Target: thioesterase domain-containing protein, whose sequence is MFIASYISQAETALSNFWRTRPLVDDEPIYIARKASCSLHRPLRYDDLARFSVSVNKIGGKSIGFVVAVETGNELAAEVEILWLAVRGDEHDPAPLPEDTRDWLYKYLA

Starting antibody, heavy then light chain, each numbered sequentially from its first residue: VH: QVQLQQSDAELVKPGASVKISCKASGYTFTKHYMHWAKQKPEQGLEWIGYIKPKSGSTKYNEKFKGKATLTADKSSSTAYMQLNSLTSEDSAVYFCKRGKYVHWGQGTTLTVSS VL: DIQMTQSPASLSVSVGETVTITCRASENILWYLAWYQQKQGKSPQLLVYAADRLLDGVPSRFSGSGSGTQYSLKINSLQSEDFGSYYCQHLFFTPYTFGGGTRLEIK

Modelled complex:
Amino acid sequence: MFIASYISQAETALSNFWRTRPLVDDEPIYIARKASCSLHRPLRYDDLARFSVSVNKIGGKSIGFVVAVETGNELAAEVEILWLAVRGDEHDPAPLPEDTRDWLYKYLA
Amino acid sequence: QVQLQQSDAELVKPGASVKISCKASGYTFTKHYMHWAKQKPEQGLEWIGYIKPKSGSTKYNEKFKGKATLTADKSSSTAYMQLNSLTSEDSAVYFCKRGKYVHWGQGTTLTVSS
Amino acid sequence: DIQMTQSPASLSVSVGETVTITCRASENILWYLAWYQQKQGKSPQLLVYAADRLLDGVPSRFSGSGSGTQYSLKINSLQSEDFGSYYCQHLFFTPYTFGGGTRLEIK
Repeated sequence: MFIASYISQAETALSNFWRTRPLVDDEPIYIARKASCSLHRPLRYDDLARFSVSVNKIGGKSIGFVVAVETGNELAAEVEILWLAVRGDEHDPAPLPEDTRDWLYKYLA
Repeated sequence: QVQLQQSDAELVKPGASVKISCKASGYTFTKHYMHWAKQKPEQGLEWIGYIKPKSGSTKYNEKFKGKATLTADKSSSTAYMQLNSLTSEDSAVYFCKRGKYVHWGQGTTLTVSS
Repeated sequence: DIQMTQSPASLSVSVGETVTITCRASENILWYLAWYQQKQGKSPQLLVYAADRLLDGVPSRFSGSGSGTQYSLKINSLQSEDFGSYYCQHLFFTPYTFGGGTRLEIK
């Protein structure tokens, strides 16, 4: 499996995770600033892989995620994704809402 | 319970100004943005802008800059929208709305008539 | 500015039918989309937020879907109380523009 495929599927898993967040009034927009993939073991196309999302950093204006990619009981890859919270038409960095921070702490690894 | 109570319908002459109020209750007024929207019959909804009541800072749809002025009074938990230089194109129902999603005022009908 | 193209503008259907309303954004809005229902003479009421999250208390016959620039609201097994107007709105970057609306009428 190509690195781009790991990142693409990790972003899908992250999107599914993110949609479970509580409703927050006037929340900022979140944009990806960085994605990196650490390969531990290659996956073949027919391997069954599980994508698990956790939070590894809660900044003032940023969120760090780790998506673990596992096959069987072994870690095959990790995808780190950094989001920046932004507002306005000029993409100004904005603080995370308090309710969002509180919710994210439940998933902090 | 969050409630947004808007001022009564207005009938005004072209060229005048009007100030529509939105009285908030059931939540901490300074912790949420107040948005405003315009609805004309058969033309749907237009977003006008918002105000952050804590700081007084605003963001406007460019279409409404110079037409609309948003203010907020923290002591009365009331947001205001002033509309200037009124024309028949300003005849509409105007809504206040707490935040991006759920809570709308009941609407204020503005009729601009000669 | 991000433009929202909503279709159809009106629809005449019977109770029990399934209805799909669509909104196309002029650029990717990353699921920052809401759907509202508006009854005659009333304020809009939120049905769906974040493209596919149903607000608590909204009947499960309503569902939202889509991604990127293409989004849909589906009403399964239409009920008599579902007639009215429907609007999408993107909530990405300002201005938060609305779709042109869909009037849903009883056949």

Every structure and every verdict on binding below is inferred from computed models; nothing here was measured in a lab.

## Round 1: heavy Y33F + light Y49G + light F92Y

In the event of heavy Y33F + light Y49G + light F92Y, affinity for the target will probably increase over the starting design. The trio is carried forward as the current lead.

Heavy Y33 sits in CDR-H1, where its backbone hydrogen-bonds to target D26 and its ring rests against D26 and R87. F33 keeps all of that, so the lost hydroxyl seems dispensable. Light Y49, a framework residue, lay against target L23; G49 has almost no contact there, though light R53 now reaches L23 instead. In CDR-L3, light Y92 covers target I29 just as F92 did. Heavy Y101 loses its contacts with L23 and E27, so the contact list doesn't clearly explain the gain, and three swaps made together can't be ranked against each other.

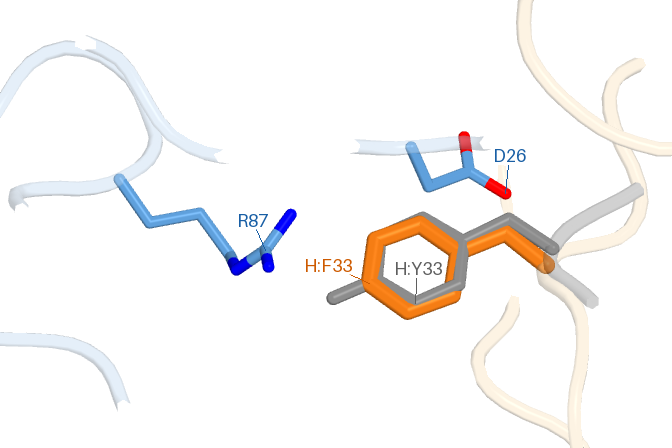
Heavy Y33F, with the old side chain in gray, the new one in orange and target residues D26 and R87 in blue. Here and below, any dashes link polar atoms that lie close in one sampled model; the discussion ignores those that don't recur across predictions.

## Round 2: light W31F

The light W31F variant's engagement with the target likely remains steady, about level with the current lead. The lead stays as it was, with W31 in place.

This CDR-L1 residue lies against target R19. F31 does the same job with a smaller ring, which suggests that an aromatic side chain matters more here than tryptophan's extra bulk. Next door, light Y32 picks up a side-chain hydrogen bond to the backbone of target Y30, with no clear predicted benefit.

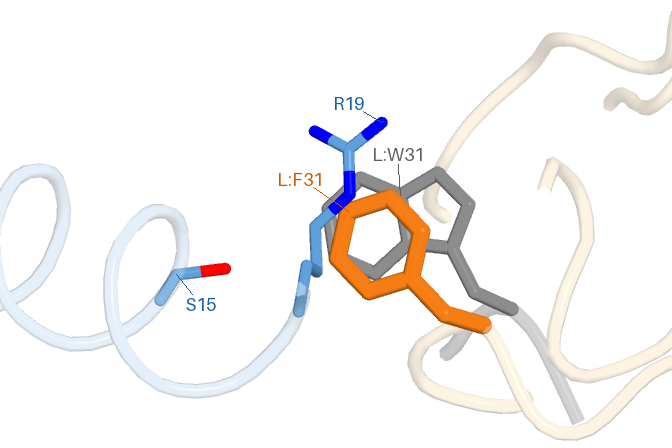
Light W31F beside target residues S15 and R19.

## Round 3: heavy G99K + light D52R + light R53Y

Heavy G99K + light D52R + light R53Y leaves the binder a far weaker one, by prediction, than the current lead. None of the three is kept.

The model can't place this variant on the target with confidence, so only the lost contacts can be read. In CDR-L2, light D52 forms a salt bridge with target R19, while the side chain of light R53 hydrogen-bonds to the backbone of R19 and R21 and leans on L23. Heavy G99, in CDR-H3, only grazes D25 and D26. One likely problem is charge: arginine at light 52 would set positive against positive at R19. The round can't say how much each swap contributes.

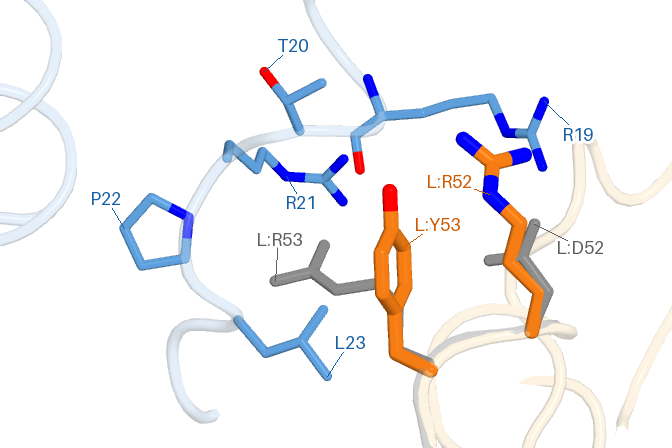
Light D52R and R53Y, laid onto the earlier design's pose, near target residues R19, T20, R21, P22 and L23.

## Round 4: heavy K52N

In the event of heavy K52N, affinity for the target will probably increase over the current lead. N52 is carried forward.

K52 sits in CDR-H2, with its positive charge close to target R87. N52 makes no lasting contact of its own, so the likely benefit is the removal of a repulsion. Other contacts shift too: heavy K100 pairs backbone to backbone with D25, heavy Y101 regains its hydrogen bond to E27, and light T94 pairs with the backbone of G88. Against that, heavy H35 loses its hydrogen bond to D26. Since this swap was made alone, the predicted gain belongs to it.

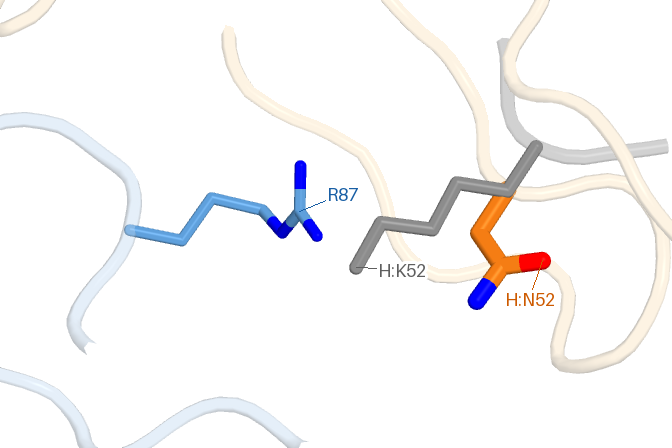
Heavy K52N near target residue R87.

## Round 5: heavy H32K + heavy F33P

The heavy H32K + heavy F33P variant's engagement with the target likely fades badly compared with the current lead. Both swaps are dropped.

Both residues are in CDR-H1. H32 hydrogen-bonds to target D25 and nestles against it; K32 hardly meets D25, even though its positive charge should suit an aspartate. P33 still touches D26 but loses the backbone hydrogen bond to it and the contact with R87. Proline's backbone is less able to hydrogen-bond than phenylalanine's, which may be part of the trouble. Farther off, light F93 comes away from I29 and light T94 from G88.

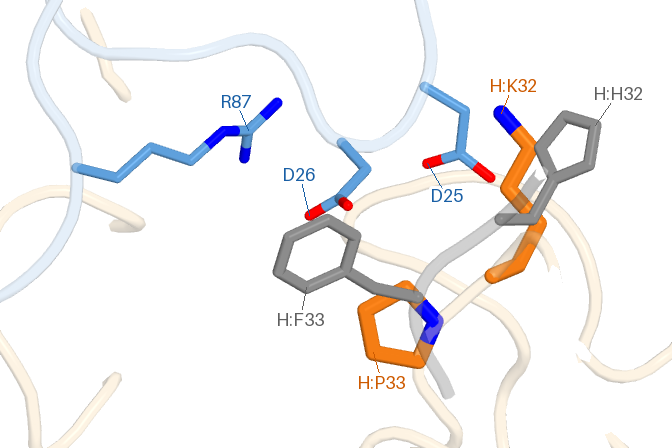
Heavy H32K and F33P near target residues D25, D26 and R87.

## Round 6: heavy Y101L + light W31F

Heavy Y101L + light W31F leaves the binder a stronger one, by prediction, than the current lead. Both swaps are carried forward.

Heavy Y101, in CDR-H3, touches target L23 and V24 and hydrogen-bonds to E27. L101 gives up E27, stays against L23, and gains contact with D25 plus a backbone hydrogen bond to it. Its neighbor V102 also settles onto D25. A nonpolar side chain plausibly suits L23. Light F31 still lies against R19, and since W31F alone looked neutral in an earlier lead, Y101L is the likelier source of the gain, though this pair doesn't prove it.

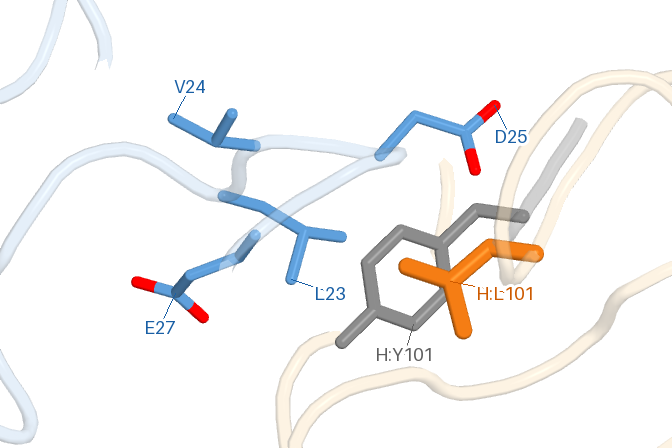
Heavy Y101L near target residues L23, V24, D25 and E27.

## Round 7: heavy Y50S + heavy K100R

In the event of heavy Y50S + heavy K100R, affinity for the target will probably decrease relative to the current lead, which stays unchanged.

Heavy Y50, in CDR-H2, only brushes target R87 and G88, and S50 loses even that. More changes at position 100 in CDR-H3. K100 bonds to D25 through its backbone and to the backbone of E27 through its side chain; R100 keeps just one backbone hydrogen bond to D25. The charge is the same, so arginine's larger size may be what disturbs the fit. Heavy K59 also trades its salt bridge with D89 for one with D92.

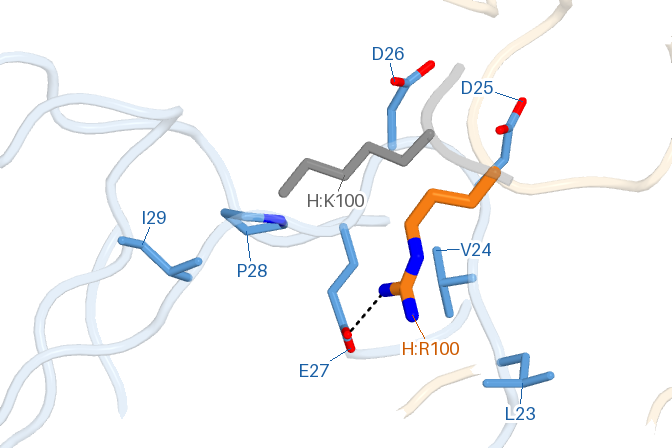
Heavy K100R near target residues L23 through I29.

## Round 8: heavy Y50W + light R53W

The heavy Y50W + light R53W variant's engagement with the target likely fades severely against the current lead, so neither swap is kept.

Again the model finds no placement it trusts. Light R53 uses its side chain to hydrogen-bond to the backbone of target R19 and R21, and tryptophan, bulky and mostly nonpolar, is poorly equipped to replace that. Heavy Y50 makes only light contact with R87 and G88, but a larger ring there could also contribute to the predicted loss.

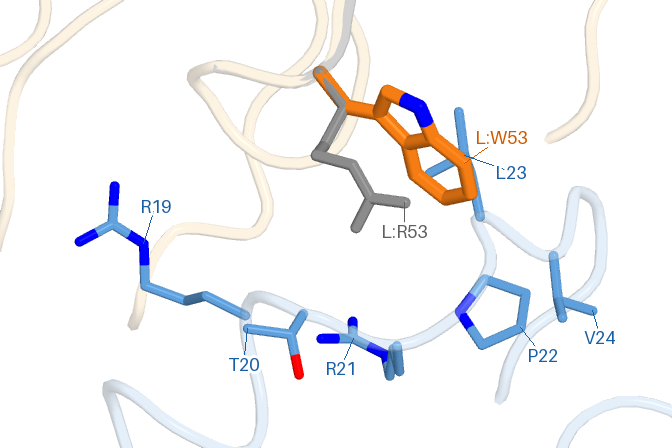
Light R53W, laid onto the earlier design's pose, near target residues R19 through V24.

## Round 9: heavy R98S + light F93N + light Y96W

Heavy R98S + light F93N + light Y96W leaves the binder a much weaker one, by prediction, than the current lead. All three are set aside.

Heavy R98, in CDR-H3, holds target D25 in a salt bridge, which uncharged serine can't form. In CDR-L3, light F93 lies across I29, D89 and E90, while Y96 only skims G88. Asparagine is smaller and more polar than phenylalanine, a poor match for I29. With no reliable pose for the variant, the damage can't be divided among the three.

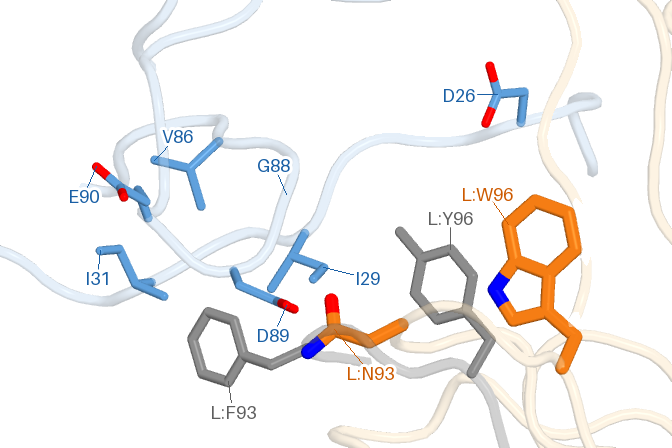
Light F93N and Y96W near target residues D26, I29, I31, V86, G88, D89 and E90.

## Round 10: heavy L101I + light Y92F

In the event of heavy L101I + light Y92F, affinity for the target will probably decrease from that of the current lead, which keeps L101 and Y92.

Heavy I101 retains the backbone hydrogen bond to target D25 and the contact with it, but loses L23. Leucine and isoleucine are equally greasy, so the difference may lie in shape. Light F92 covers I29 just as Y92 does, so nothing in its contacts accounts for the drop.

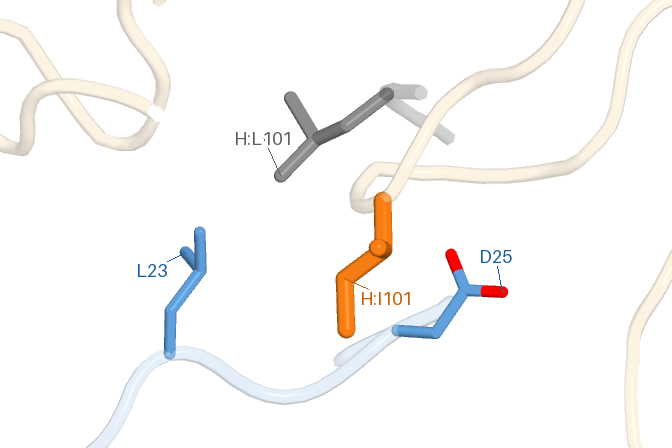
Heavy L101I near target residues L23 and D25, with the old binder laid onto the new pose.

## Round 11: heavy F33W + heavy K100E

The heavy F33W + heavy K100E variant's engagement with the target likely fades drastically next to the current lead, and both swaps are rejected.

Heavy W33 keeps the backbone hydrogen bond to target D26 and touches both D26 and R87. Heavy E100 is another matter: the hydrogen bonds K100 made to D25 and E27 are gone, and a negative side chain now sits against negative D26. That repulsion is a reasonable suspect. Heavy V102 also loses its hold on D25.

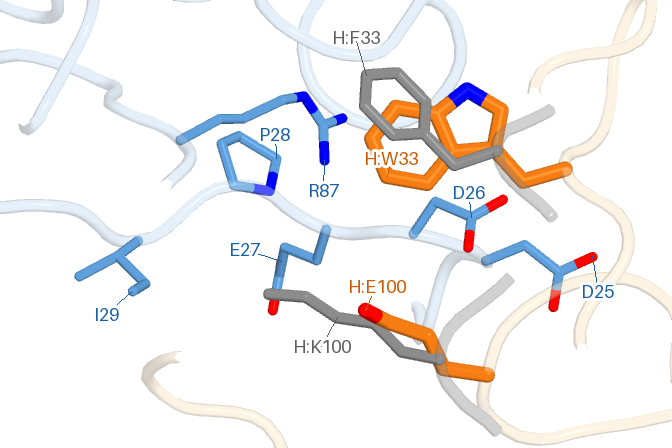
Heavy F33W and K100E near target residues D25, D26, E27, P28, I29 and R87.

## Round 12: heavy L101I + light Y96F

Heavy L101I + light Y96F leaves the binder a far weaker one, by prediction, than the current lead, which is retained.

This time heavy I101 keeps every contact L101 had, with both L23 and D25 of the target. Light F96 loses only Y96's faint touch on G88. The wider loop does loosen: heavy K100 loses its backbone pairing with D25, and V102 lets go of D25 altogether. Even so, the contacts don't fully explain so large a predicted drop.

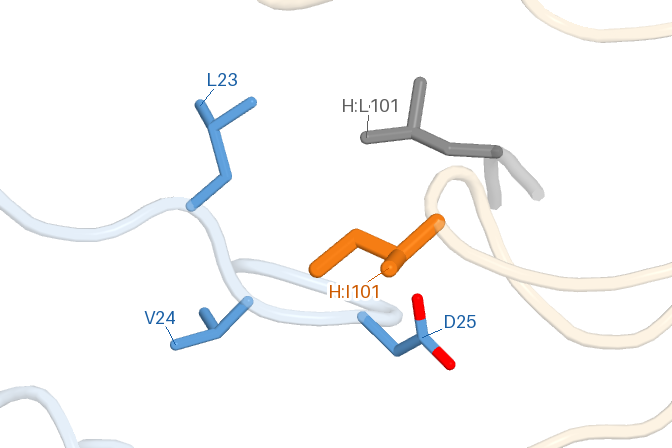
Heavy L101I near target residues L23, V24 and D25, with the old binder laid onto the new pose.

## Round 13: heavy K59T + heavy L101R

In the event of heavy K59T + heavy L101R, affinity for the target will probably decrease compared with the current lead, so neither swap goes forward.

Heavy K59, in CDR-H2, forms a salt bridge with target D89. T59 has no charge to offer and merely grazes G88 and D89. Heavy R101 still touches D25 but loses L23 and the backbone hydrogen bond. Heavy H32 and H35 regain contacts with D25 and D26, which evidently doesn't make up the difference in the prediction.

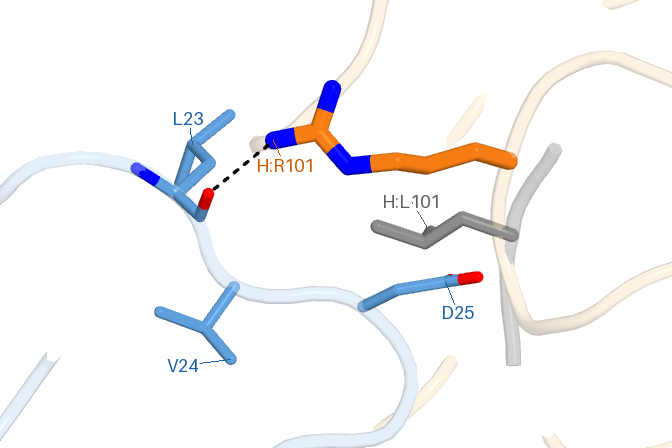
Heavy L101R near target residues L23, V24 and D25.

## Round 14: light D52R + light Y92V

The light D52R + light Y92V variant's engagement with the target likely fades heavily relative to the current lead, which keeps D52 and Y92.

The modelled complex is too uncertain to read new contacts from. What is at stake is light D52's salt bridge with target R19 and Y92's coverage of I29. As before, arginine at 52 would probably repel R19. Valine is nonpolar but lacks an aromatic ring, so it may cover I29 less well.

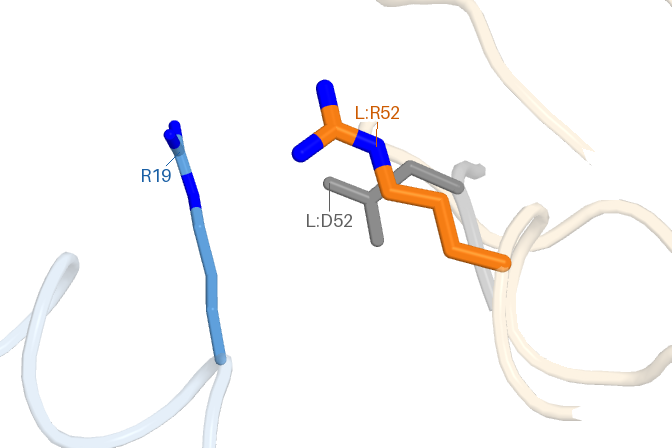
Light D52R near target residue R19.

## Round 15: heavy F33W + light F31Q

Heavy F33W + light F31Q leaves the binder a much weaker one, by prediction, than the current lead. Neither is adopted.

Heavy W33 stays against target R87 but loses the backbone hydrogen bond to D26 that it kept in its earlier appearance. Light Q31 has only a glancing contact with R19, where F31 lay firmly; glutamine has no aromatic face to offer. Either change could matter, and the pair doesn't separate them.

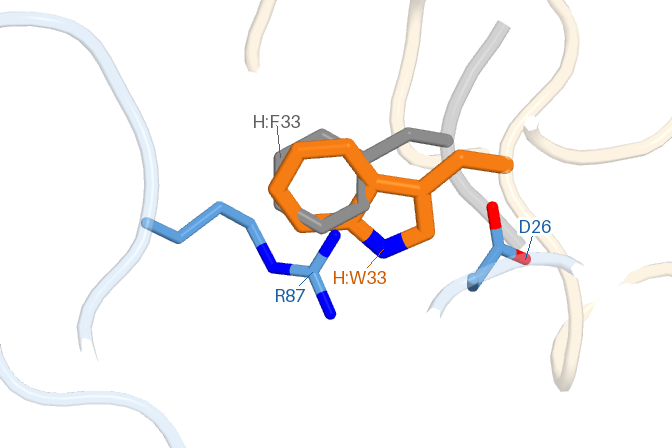
Heavy F33W near target residues D26 and R87.

## Round 16: heavy V102I

In the event of heavy V102I, affinity for the target will probably stay put, level with the current lead, which keeps V102.

I102 preserves both of V102's contacts with target D25: the backbone hydrogen bond and the side chain resting against it. One more carbon of nonpolar bulk seems to be tolerated without adding anything.

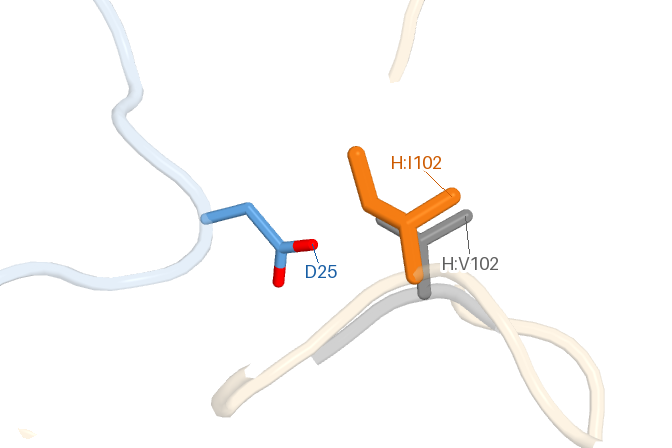
Heavy V102I near target residue D25.

## What this target wants from a binder

The best design is the lead set in round 6. It carries heavy Y33F, K52N and Y101L with light W31F, Y49G and F92Y, and it is predicted to bind far more strongly than the start.

Final antibody, heavy then light chain: VH: QVQLQQSDAELVKPGASVKISCKASGYTFTKHFMHWAKQKPEQGLEWIGYINPKSGSTKYNEKFKGKATLTADKSSSTAYMQLNSLTSEDSAVYFCKRGKLVHWGQGTTLTVSS VL: DIQMTQSPASLSVSVGETVTITCRASENILFYLAWYQQKQGKSPQLLVGAADRLLDGVPSRFSGSGSGTQYSLKINSLQSEDFGSYYCQHLYFTPYTFGGGTRLEIK

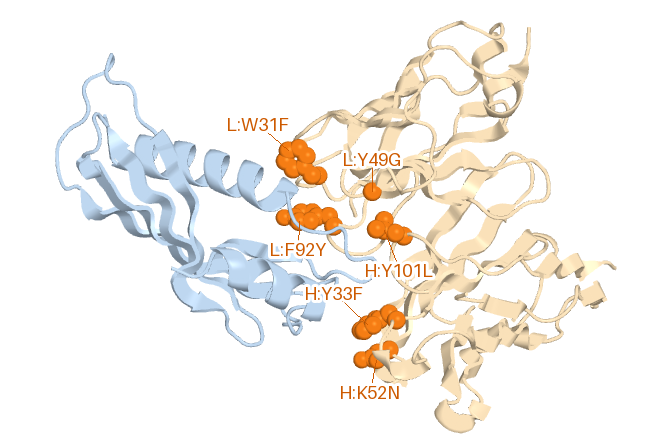
The whole final complex, with the target in pale blue, the binder in pale orange and the side chains that differ from the start as orange spheres.

The predictions favor matching charge along the target's D25–E27 stretch and at D89. That means arginine at heavy 98, lysine at heavy 100 and lysine at heavy 59. Arginine and glutamate at 100 both appear in losing pairs, so positive charge alone may not be enough there. Heavy 33 favors phenylalanine over proline or tryptophan, and heavy 101 favors leucine over isoleucine or arginine, though every one of those alternatives was tried alongside another swap. Heavy 102 accepts valine or isoleucine.

On the light chain, the predictions favor aspartate at 52 to meet target R19, and arginine at 53 to hydrogen-bond to the backbone of R19 and R21. Aromatic residues look best at 31, against R19, and at 92 and 93, over I29.

What to avoid is positive charge facing R19 or R87, negative charge beside D26, and small or polar replacements for the aromatics. The clearest single lesson is heavy K52N, which was tested alone: a side chain can help simply by no longer repelling the target. Most of the other warnings come from combined swaps and deserve testing one at a time.